The target is UPF0235 protein COY27_00665 from Candidatus Woesearchaeota.

Target sequence: MDLNDYIKDGLIKVKVTPNASRTELKFMTKALKLYLQAVPEKGKANAAVIKFFKKEYGLKVEIKSGELSREKVLRVFE

Starting nanobody, numbered sequentially along its chain: QVQLQESGGGLVQAGSSLRLACAATGSISSLNRMGWYRQAPGKQRGMVAIITRDGSTLYADSVKGRFTISRDNAKNTVYLQMNSLKPEDTATYYCHAARVSDDFGSDDDEDYWGQGTQVTVSS

Co-folded model of the target and the binder:
């Protein structure tokens, strides 16, 4: 799957599910689902999301909206 | 450790195609990501294309639709098929590989770089 197809106007929409058995990104028809093996605390989940895209794709992102929600909008810098 | 060896660069006319290859050797079973970066004189090194272990991809906007990254896991080799080359694609192309950890809080990812191969596209 090509991640470019999920970047719209420099934004990525992702639904985050913490406490998964392994960290992985799933490409759904209309959205991305990110499963995190991480601790569920909000601050740690948001940092883990940012770190995942940097580590997995070399892509710098920030949380644009949804900091307190499982449904997040990420802004792409590179 | 990991060694990366690029091949396939050269001098071509605009509109031509080239295929770059990068063979990885060493401790390669734990590599999560491989890809191609490029640097033209006076510019910063920028991402061209990456491919993950599971085959997902990401392209720079300037090359999407013209370049295709692929991976042959049996040969531990990634390829960059470059079609419809333009003079602006002129750069040194570097193979990159990353060992990515699932460890929270760790920034101890290991990055590996090839020596680079020159691609020159004349108008």
């Amino acid at each position: 799957m090509d991640l470019n197809d999920y970047i719209k106007d420099g934004l990525i929409k992702v639904k985050v599910t913490p406490n998964a058995s392994r960290t992985e990104l799933k490409f759904m028809t209309k959205a991305l689902k990110l499963y995190l093996q991480a601790v569920p605390e909000k601050g740690k989940a948001n940092a883990a999301v940012i770190k995942f895209f940097k580590k997995e794709y070399g892509l710098k992102v920030e949380i644009k909206s949804g900091e307190l929600s499982r449904e997040k909008v990420l802004r792409v810098f590179e | 450790q990991v060694q990366l060896q690029e091949s396939g660069g050269g001098l071509v006319q605009a509109g031509s195609s080239l295929r770059l290859a990068c063979a990885a050797t060493g401790s390669i079973s734990s590599l999560n990501r491989m890809g191609w970066y490029r640097q033209a004189p006076g510019k910063q090194r920028g991402m061209v294309a990456i491919i993950t272990r599971d085959g997902s991809t990401l392209y720079a906007d300037s090359v999407k639709g013209r370049f295709t990254i692929s991976r042959d896991n049996a040969k531990n080799t990634v390829y960059l098929q470059m079609n419809s080359l333009k003079p602006e694609d002129t750069a040194t192309y570097y193979c990159h590989a990353a060992r990515v950890s699932d460890d929270f809080g760790s920034d101890d990812d290991e990055d590996y770089w090839g020596q680079g191969t020159q691609v020159t596209v004349s108008s």

All structures and binding outcomes here come from computed predictions, not measurements.

## Step 1: I50F

What does I50F in the binder's CDR2 do?

Prediction: The modelled interaction gets much weaker. Binder I50 rests against target Y57, and with phenylalanine no reliable pose emerges. The larger ring may crowd that contact. The starting design remains the running best.

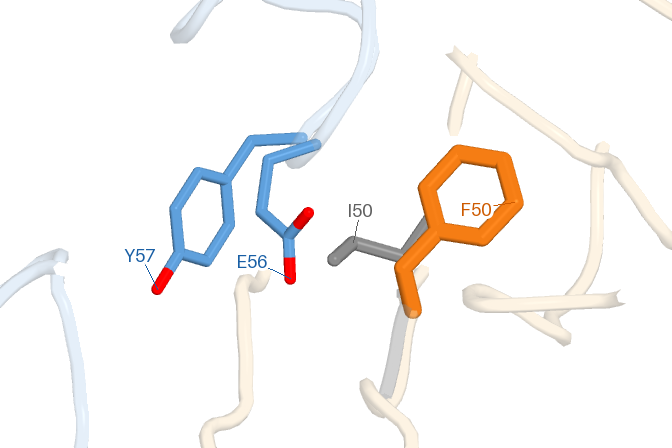
I50F overlaid on the earlier pose, with the old side chain gray, the new one orange, and target E56 and Y57 blue. Dashes in these pictures mark polar contacts in a single prediction; only those that persist from model to model count as bonds in the text.

## Step 2: T57Y/F104M

How does the binder fare with T57Y/F104M, in CDR2 and CDR3?

Prediction: The pair greatly weakens the modelled interaction. Binder T57 makes backbone hydrogen bonds with target M1 and L3, while F104 lies against target A38 and A48. The variant's placement is uncertain, and neither substitution can be blamed alone.

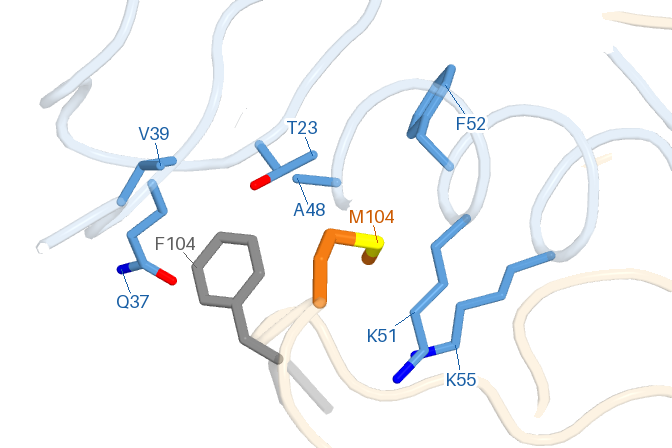
F104M with target residues including A48, F52 and K55.

## Step 3: V100E/S106Q

What follows from V100E/S106Q in CDR3?

Prediction: The modelled interaction gets weaker. Target K55 loses its packing with V100 and its hydrogen bond to the S106 backbone. E100 finds no steady partner and Q106 only grazes target K51. These losses seem to outweigh gains elsewhere, including a hydrogen bond from binder N32 to target E56.

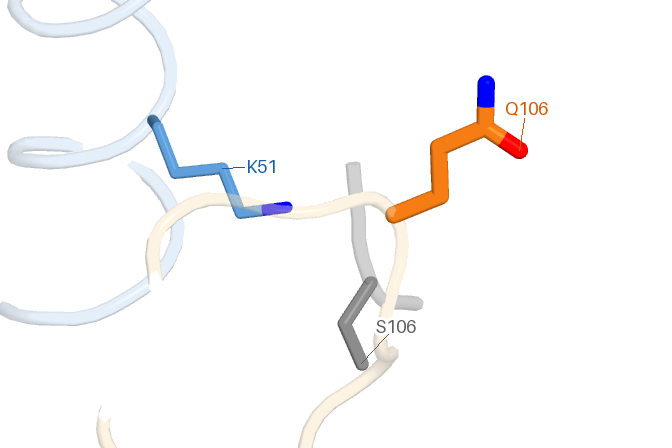
S106Q near target K51, with the old binder overlaid on the new pose.

## Step 4: V100H

And if the binder takes V100H alone?

Prediction: This gives a stronger modelled interaction. Like valine, histidine sits against target K55, but it also hydrogen-bonds to that residue's backbone and to target E56. A ring that offers both packing and polar contacts probably explains the gain, perhaps helped by a new salt bridge between binder D108 and target K55. V100H enters the running best.

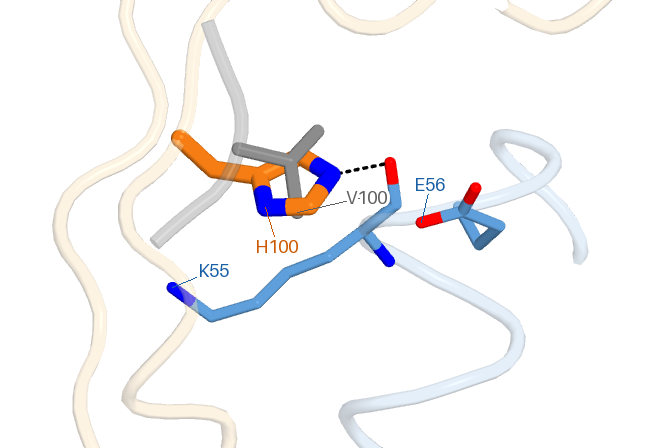
V100H beside target K55 and E56.

## Step 5: T57I/S106T

What happens when T57I/S106T is added to the running best?

Prediction: The modelled interaction becomes far weaker. Both original residues bond through their backbones, T57 to target M1 and L3, and S106 to target K55. The new residues could in principle do the same, but no dependable pose shows what changes.

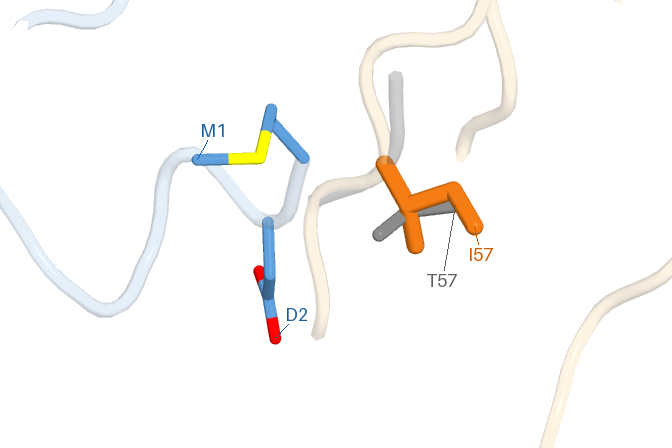
T57I overlaid on the earlier pose, near target M1 and D2.

## Step 6: L58N/H100I

How does L58N/H100I affect the binder?

Prediction: A much weaker modelled interaction results, with no settled pose. Asparagine is a polar replacement for a leucine nestled among target L3, Y57 and L59, and isoleucine cannot make histidine's side-chain hydrogen bonds. Either loss could matter.

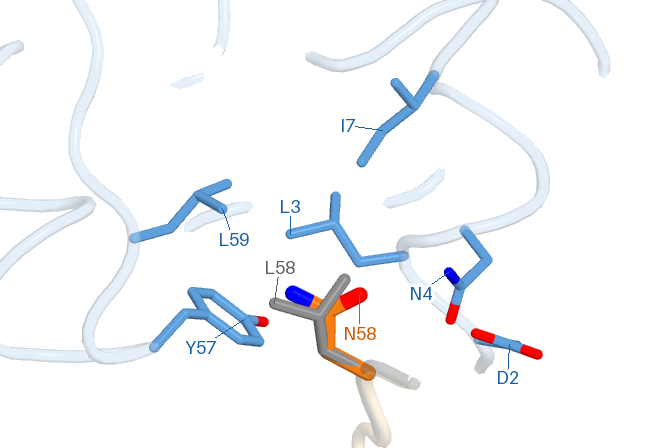
L58N overlaid on the earlier pose, near target L3, Y57 and L59.

## Step 7: R33W/D109Y

What comes of R33W/D109Y, which puts aromatics in CDR1 and CDR3?

Prediction: The modelled interaction weakens sharply. Binder R33 hydrogen-bonds to the target K55 backbone and leans on target Y57, while D109 forms a salt bridge with that same lysine. The variant cannot be placed reliably, so lost polar contacts and added bulk are only possible causes.

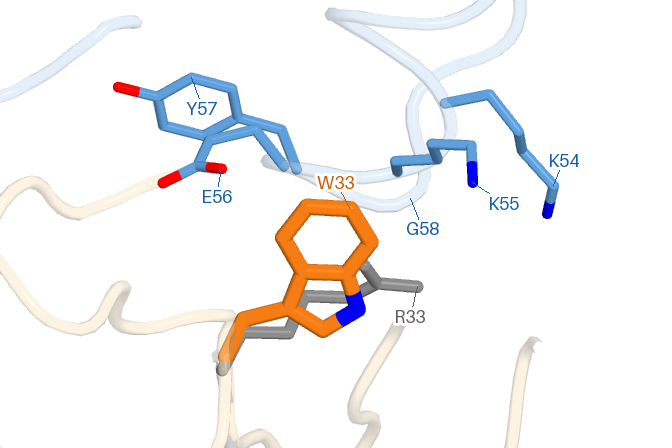
R33W overlaid on the earlier pose, beside target K54 through G58.

## Step 8: T57N/L58T

What is the effect of T57N/L58T in CDR2?

Prediction: It leaves the modelled interaction far weaker and the pose unresolved. Threonine is shorter and more polar than leucine and may cover target L3, Y57 and L59 poorly, though its effect cannot be separated from that of T57N.

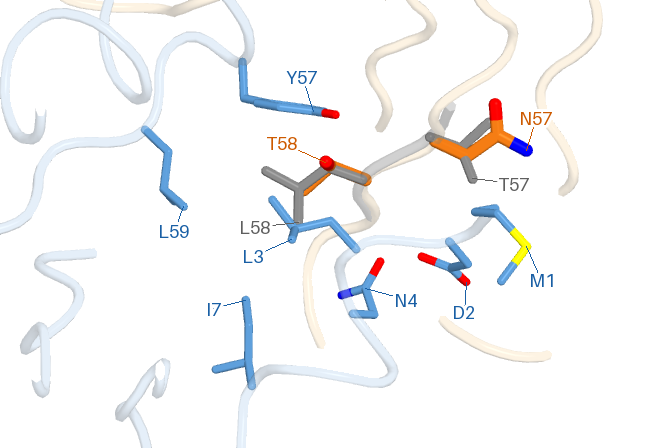
T57N/L58T overlaid on the earlier pose, near target M1, L3, Y57 and L59.

## Step 9: F104W/G105R

How does CDR3 respond to F104W/G105R?

Prediction: The modelled interaction gets stronger. In the running best, F104 touches target T23, F52 and K55; tryptophan instead lies against target K44, A47 and A48. Small alanines may let its broad ring settle close to the helix. R105 has no lasting contact, whereas the G105 backbone bonds to target K51, and binder H100 loses its bond to target E56. Tryptophan is a plausible but unproven source of the gain. Both substitutions carry forward.

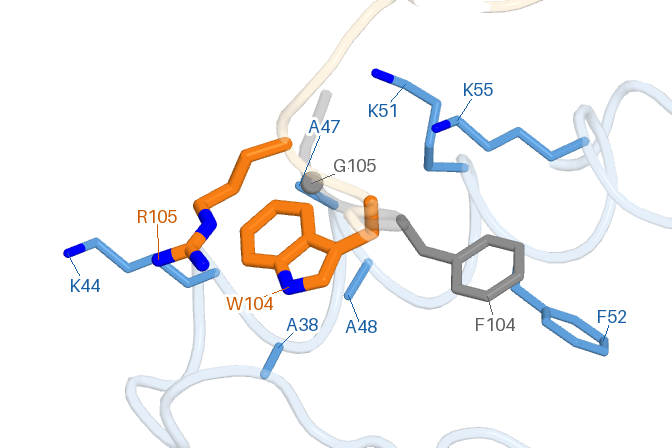
F104W/G105R with target residues including K44, A47, A48 and K51.

## Step 10: L58Y

What does L58Y in CDR2 do to this running best?

Prediction: Here the modelled interaction is much weaker. Leucine contacts target L3, Y57 and L59, but the tyrosine variant has no trustworthy pose, so contacts do not explain the drop.

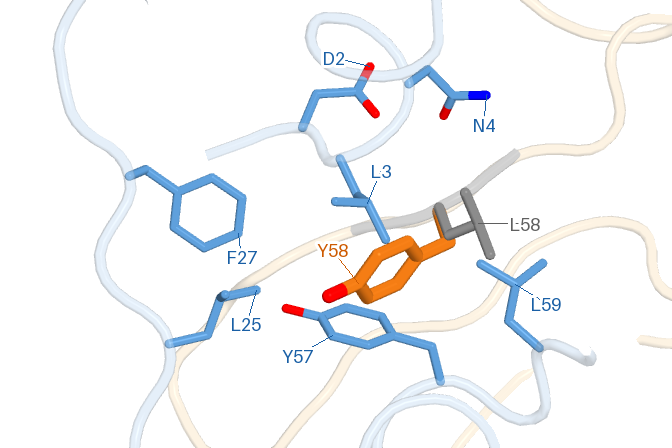
L58Y overlaid on the earlier pose, near target L3, Y57 and L59.

## Step 11: T52Y/W104L

What if the binder receives T52Y/W104L?

Prediction: The modelled interaction weakens greatly, and the pose is uncertain. Tyrosine may be too large where T52 meets target E56 and Y57, and leucine offers less surface than tryptophan to target K44, A47 and A48. Their separate effects are unknown.

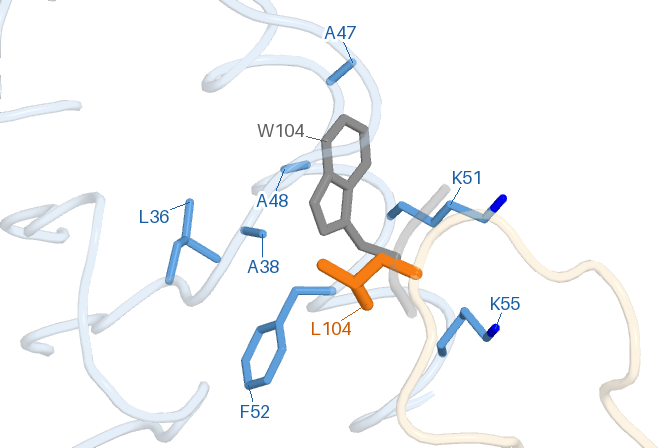
W104L with target residues including A47, A48 and K51.

## Step 12: D54Q/L58Y

How does the CDR2 pair D54Q/L58Y fare?

Prediction: The modelled interaction is about unchanged. Binder D54 has no steady contact, and Q54 merely brushes target E56. Y58 keeps target L3 and L59 while trading target Y57 for N4 and I7. These contacts do not explain why L58Y fares so differently alongside D54Q. The running best stays as it is.

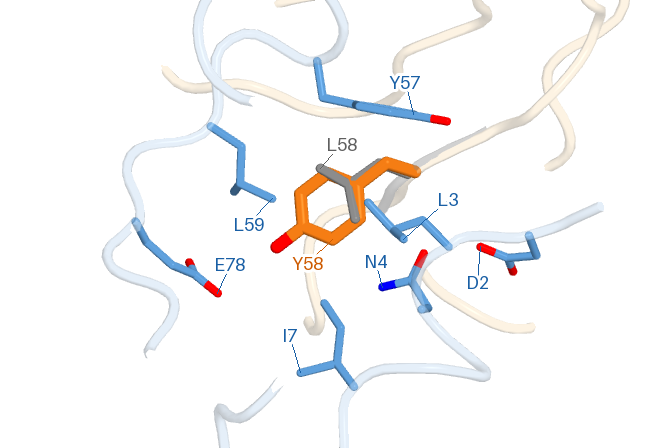
L58Y among target residues including L3, N4, I7 and L59.

## Step 13: R33E/T57M

What does R33E/T57M do in CDR1 and CDR2?

Prediction: It makes the modelled interaction far weaker, with no convincing pose. Glutamate reverses the charge at binder position 33 and cannot donate arginine's hydrogen bond to the target K55 backbone. That may be the cause, but T57M could contribute.

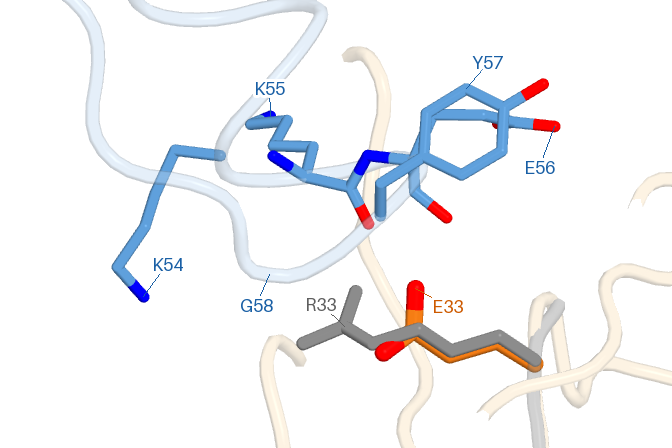
R33E overlaid on the earlier pose, beside target K54 through G58.

## Step 14: D54Q/D109F

What happens when D54Q/D109F removes two negative charges from the binder?

Prediction: The modelled interaction strengthens. D109 by now only skims target K55, whereas phenylalanine packs against it, plausibly along the lysine's hydrocarbon stem. Q54 has no stable partner. Binder H100 regains its hydrogen bond to target E56, and the S101 and D102 backbones bond to target K55 and T23 respectively, although some packing on target N4 and A47 is lost. Neither substitution earns sole credit, and both join the running best.

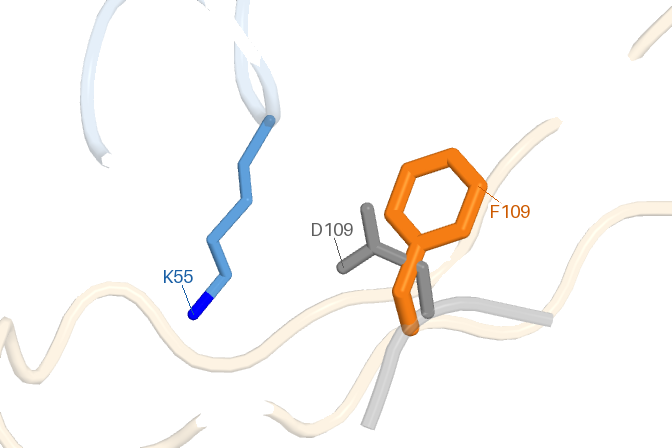
D109F beside target K55.

## Step 15: L58Y

How does L58Y behave in the updated binder?

Prediction: The modelled interaction holds roughly level. Leucine touches target L3 and Y57, while tyrosine reaches target L3, N4, I7 and L59. Small gains elsewhere come with lost packing on target Y57 and P40, suggesting an even trade. Leucine stays.

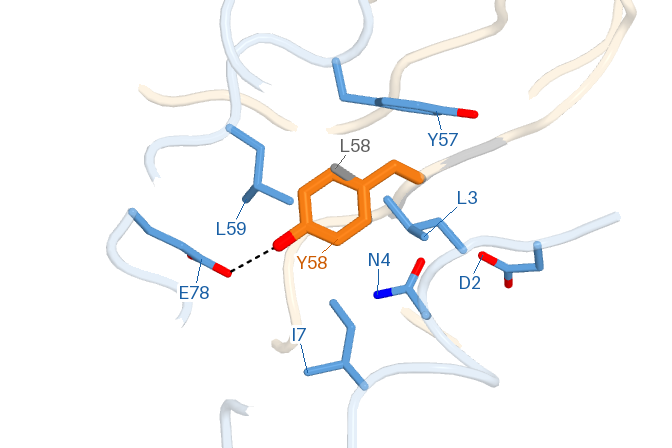
L58Y with target residues including L3, N4, I7 and Y57.

## Step 16: Y59S

What does shrinking a CDR2 side chain with Y59S do?

Prediction: There is little change in the modelled interaction. Serine keeps the backbone hydrogen bond to target N4 and replaces packing on target D2 with hydrogen bonds. Binder T57 and D61 also gain hydrogen bonds, while K64 loses its salt bridge to target D2. The changes appear to cancel, and the running best keeps tyrosine.

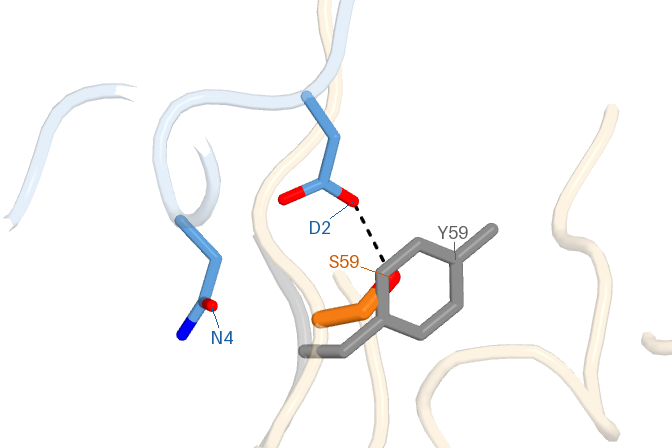
Y59S beside target D2 and N4.

## Step 17: S56I/T57M

What results from S56I/T57M in CDR2?

Prediction: The modelled interaction gets weaker. I56 still lies against target F27 and Y57 but lacks serine's hydrogen bond to that tyrosine. M57 preserves the backbone bonds to target M1 and L3. The missing hydroxyl may matter, though it is not tested alone, and binder L58, D102 and W104 also lose contacts. Neither substitution is kept.

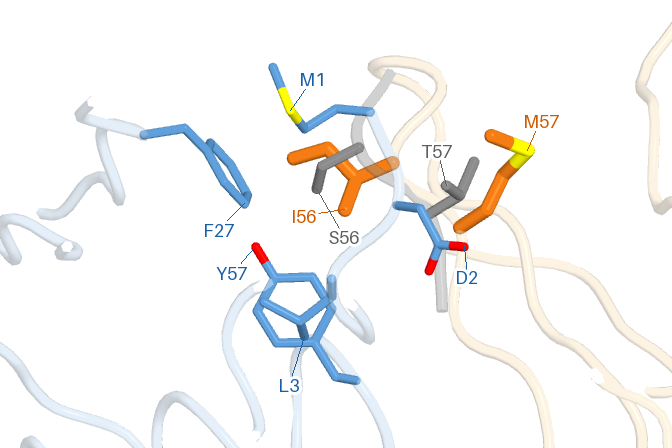
S56I/T57M with target M1, D2, L3, F27 and Y57.

## What does this target want from a binder?

The overall best carries D54Q/V100H/F104W/G105R/D109F. Its modelled interaction is far stronger than the starting design's, and its interface is confidently predicted.

Final sequence: QVQLQESGGGLVQAGSSLRLACAATGSISSLNRMGWYRQAPGKQRGMVAIITRQGSTLYADSVKGRFTISRDNAKNTVYLQMNSLKPEDTATYYCHAARHSDDWRSDDFEDYWGQGTQVTVSS

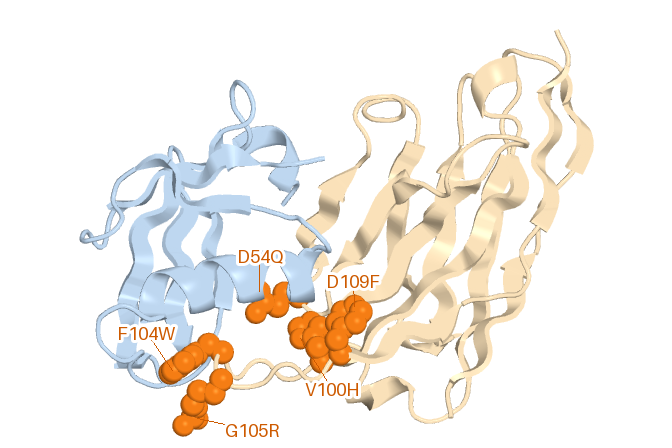
The final complex, with the target pale blue, the binder pale orange and the substituted side chains as orange spheres.

In CDR3, the predictions favor rings against the target's helical surface. Histidine at 100, the only gain from a single substitution, packs and hydrogen-bonds at target K55 and E56. Tryptophan at 104 covers target P40, K44 and A48, and phenylalanine at 109 meets target K55, though each arrives with a second substitution.

Around target Y57 and the target's N-terminus, the predictions favor the binder's original residues: arginine at 33, compact side chains at 50 and 52, serine at 56, backbone pairing through threonine at 57, and a hydrophobic residue at 58, where leucine is more dependable than tyrosine. Position 59 accepts tyrosine or serine.

They disfavor phenylalanine at binder position 50. On the less certain evidence of paired substitutions, they also disfavor replacing R33 or T57, bulk at 52, small polar residues at 58, glutamate or isoleucine at 100, and methionine or leucine at 104.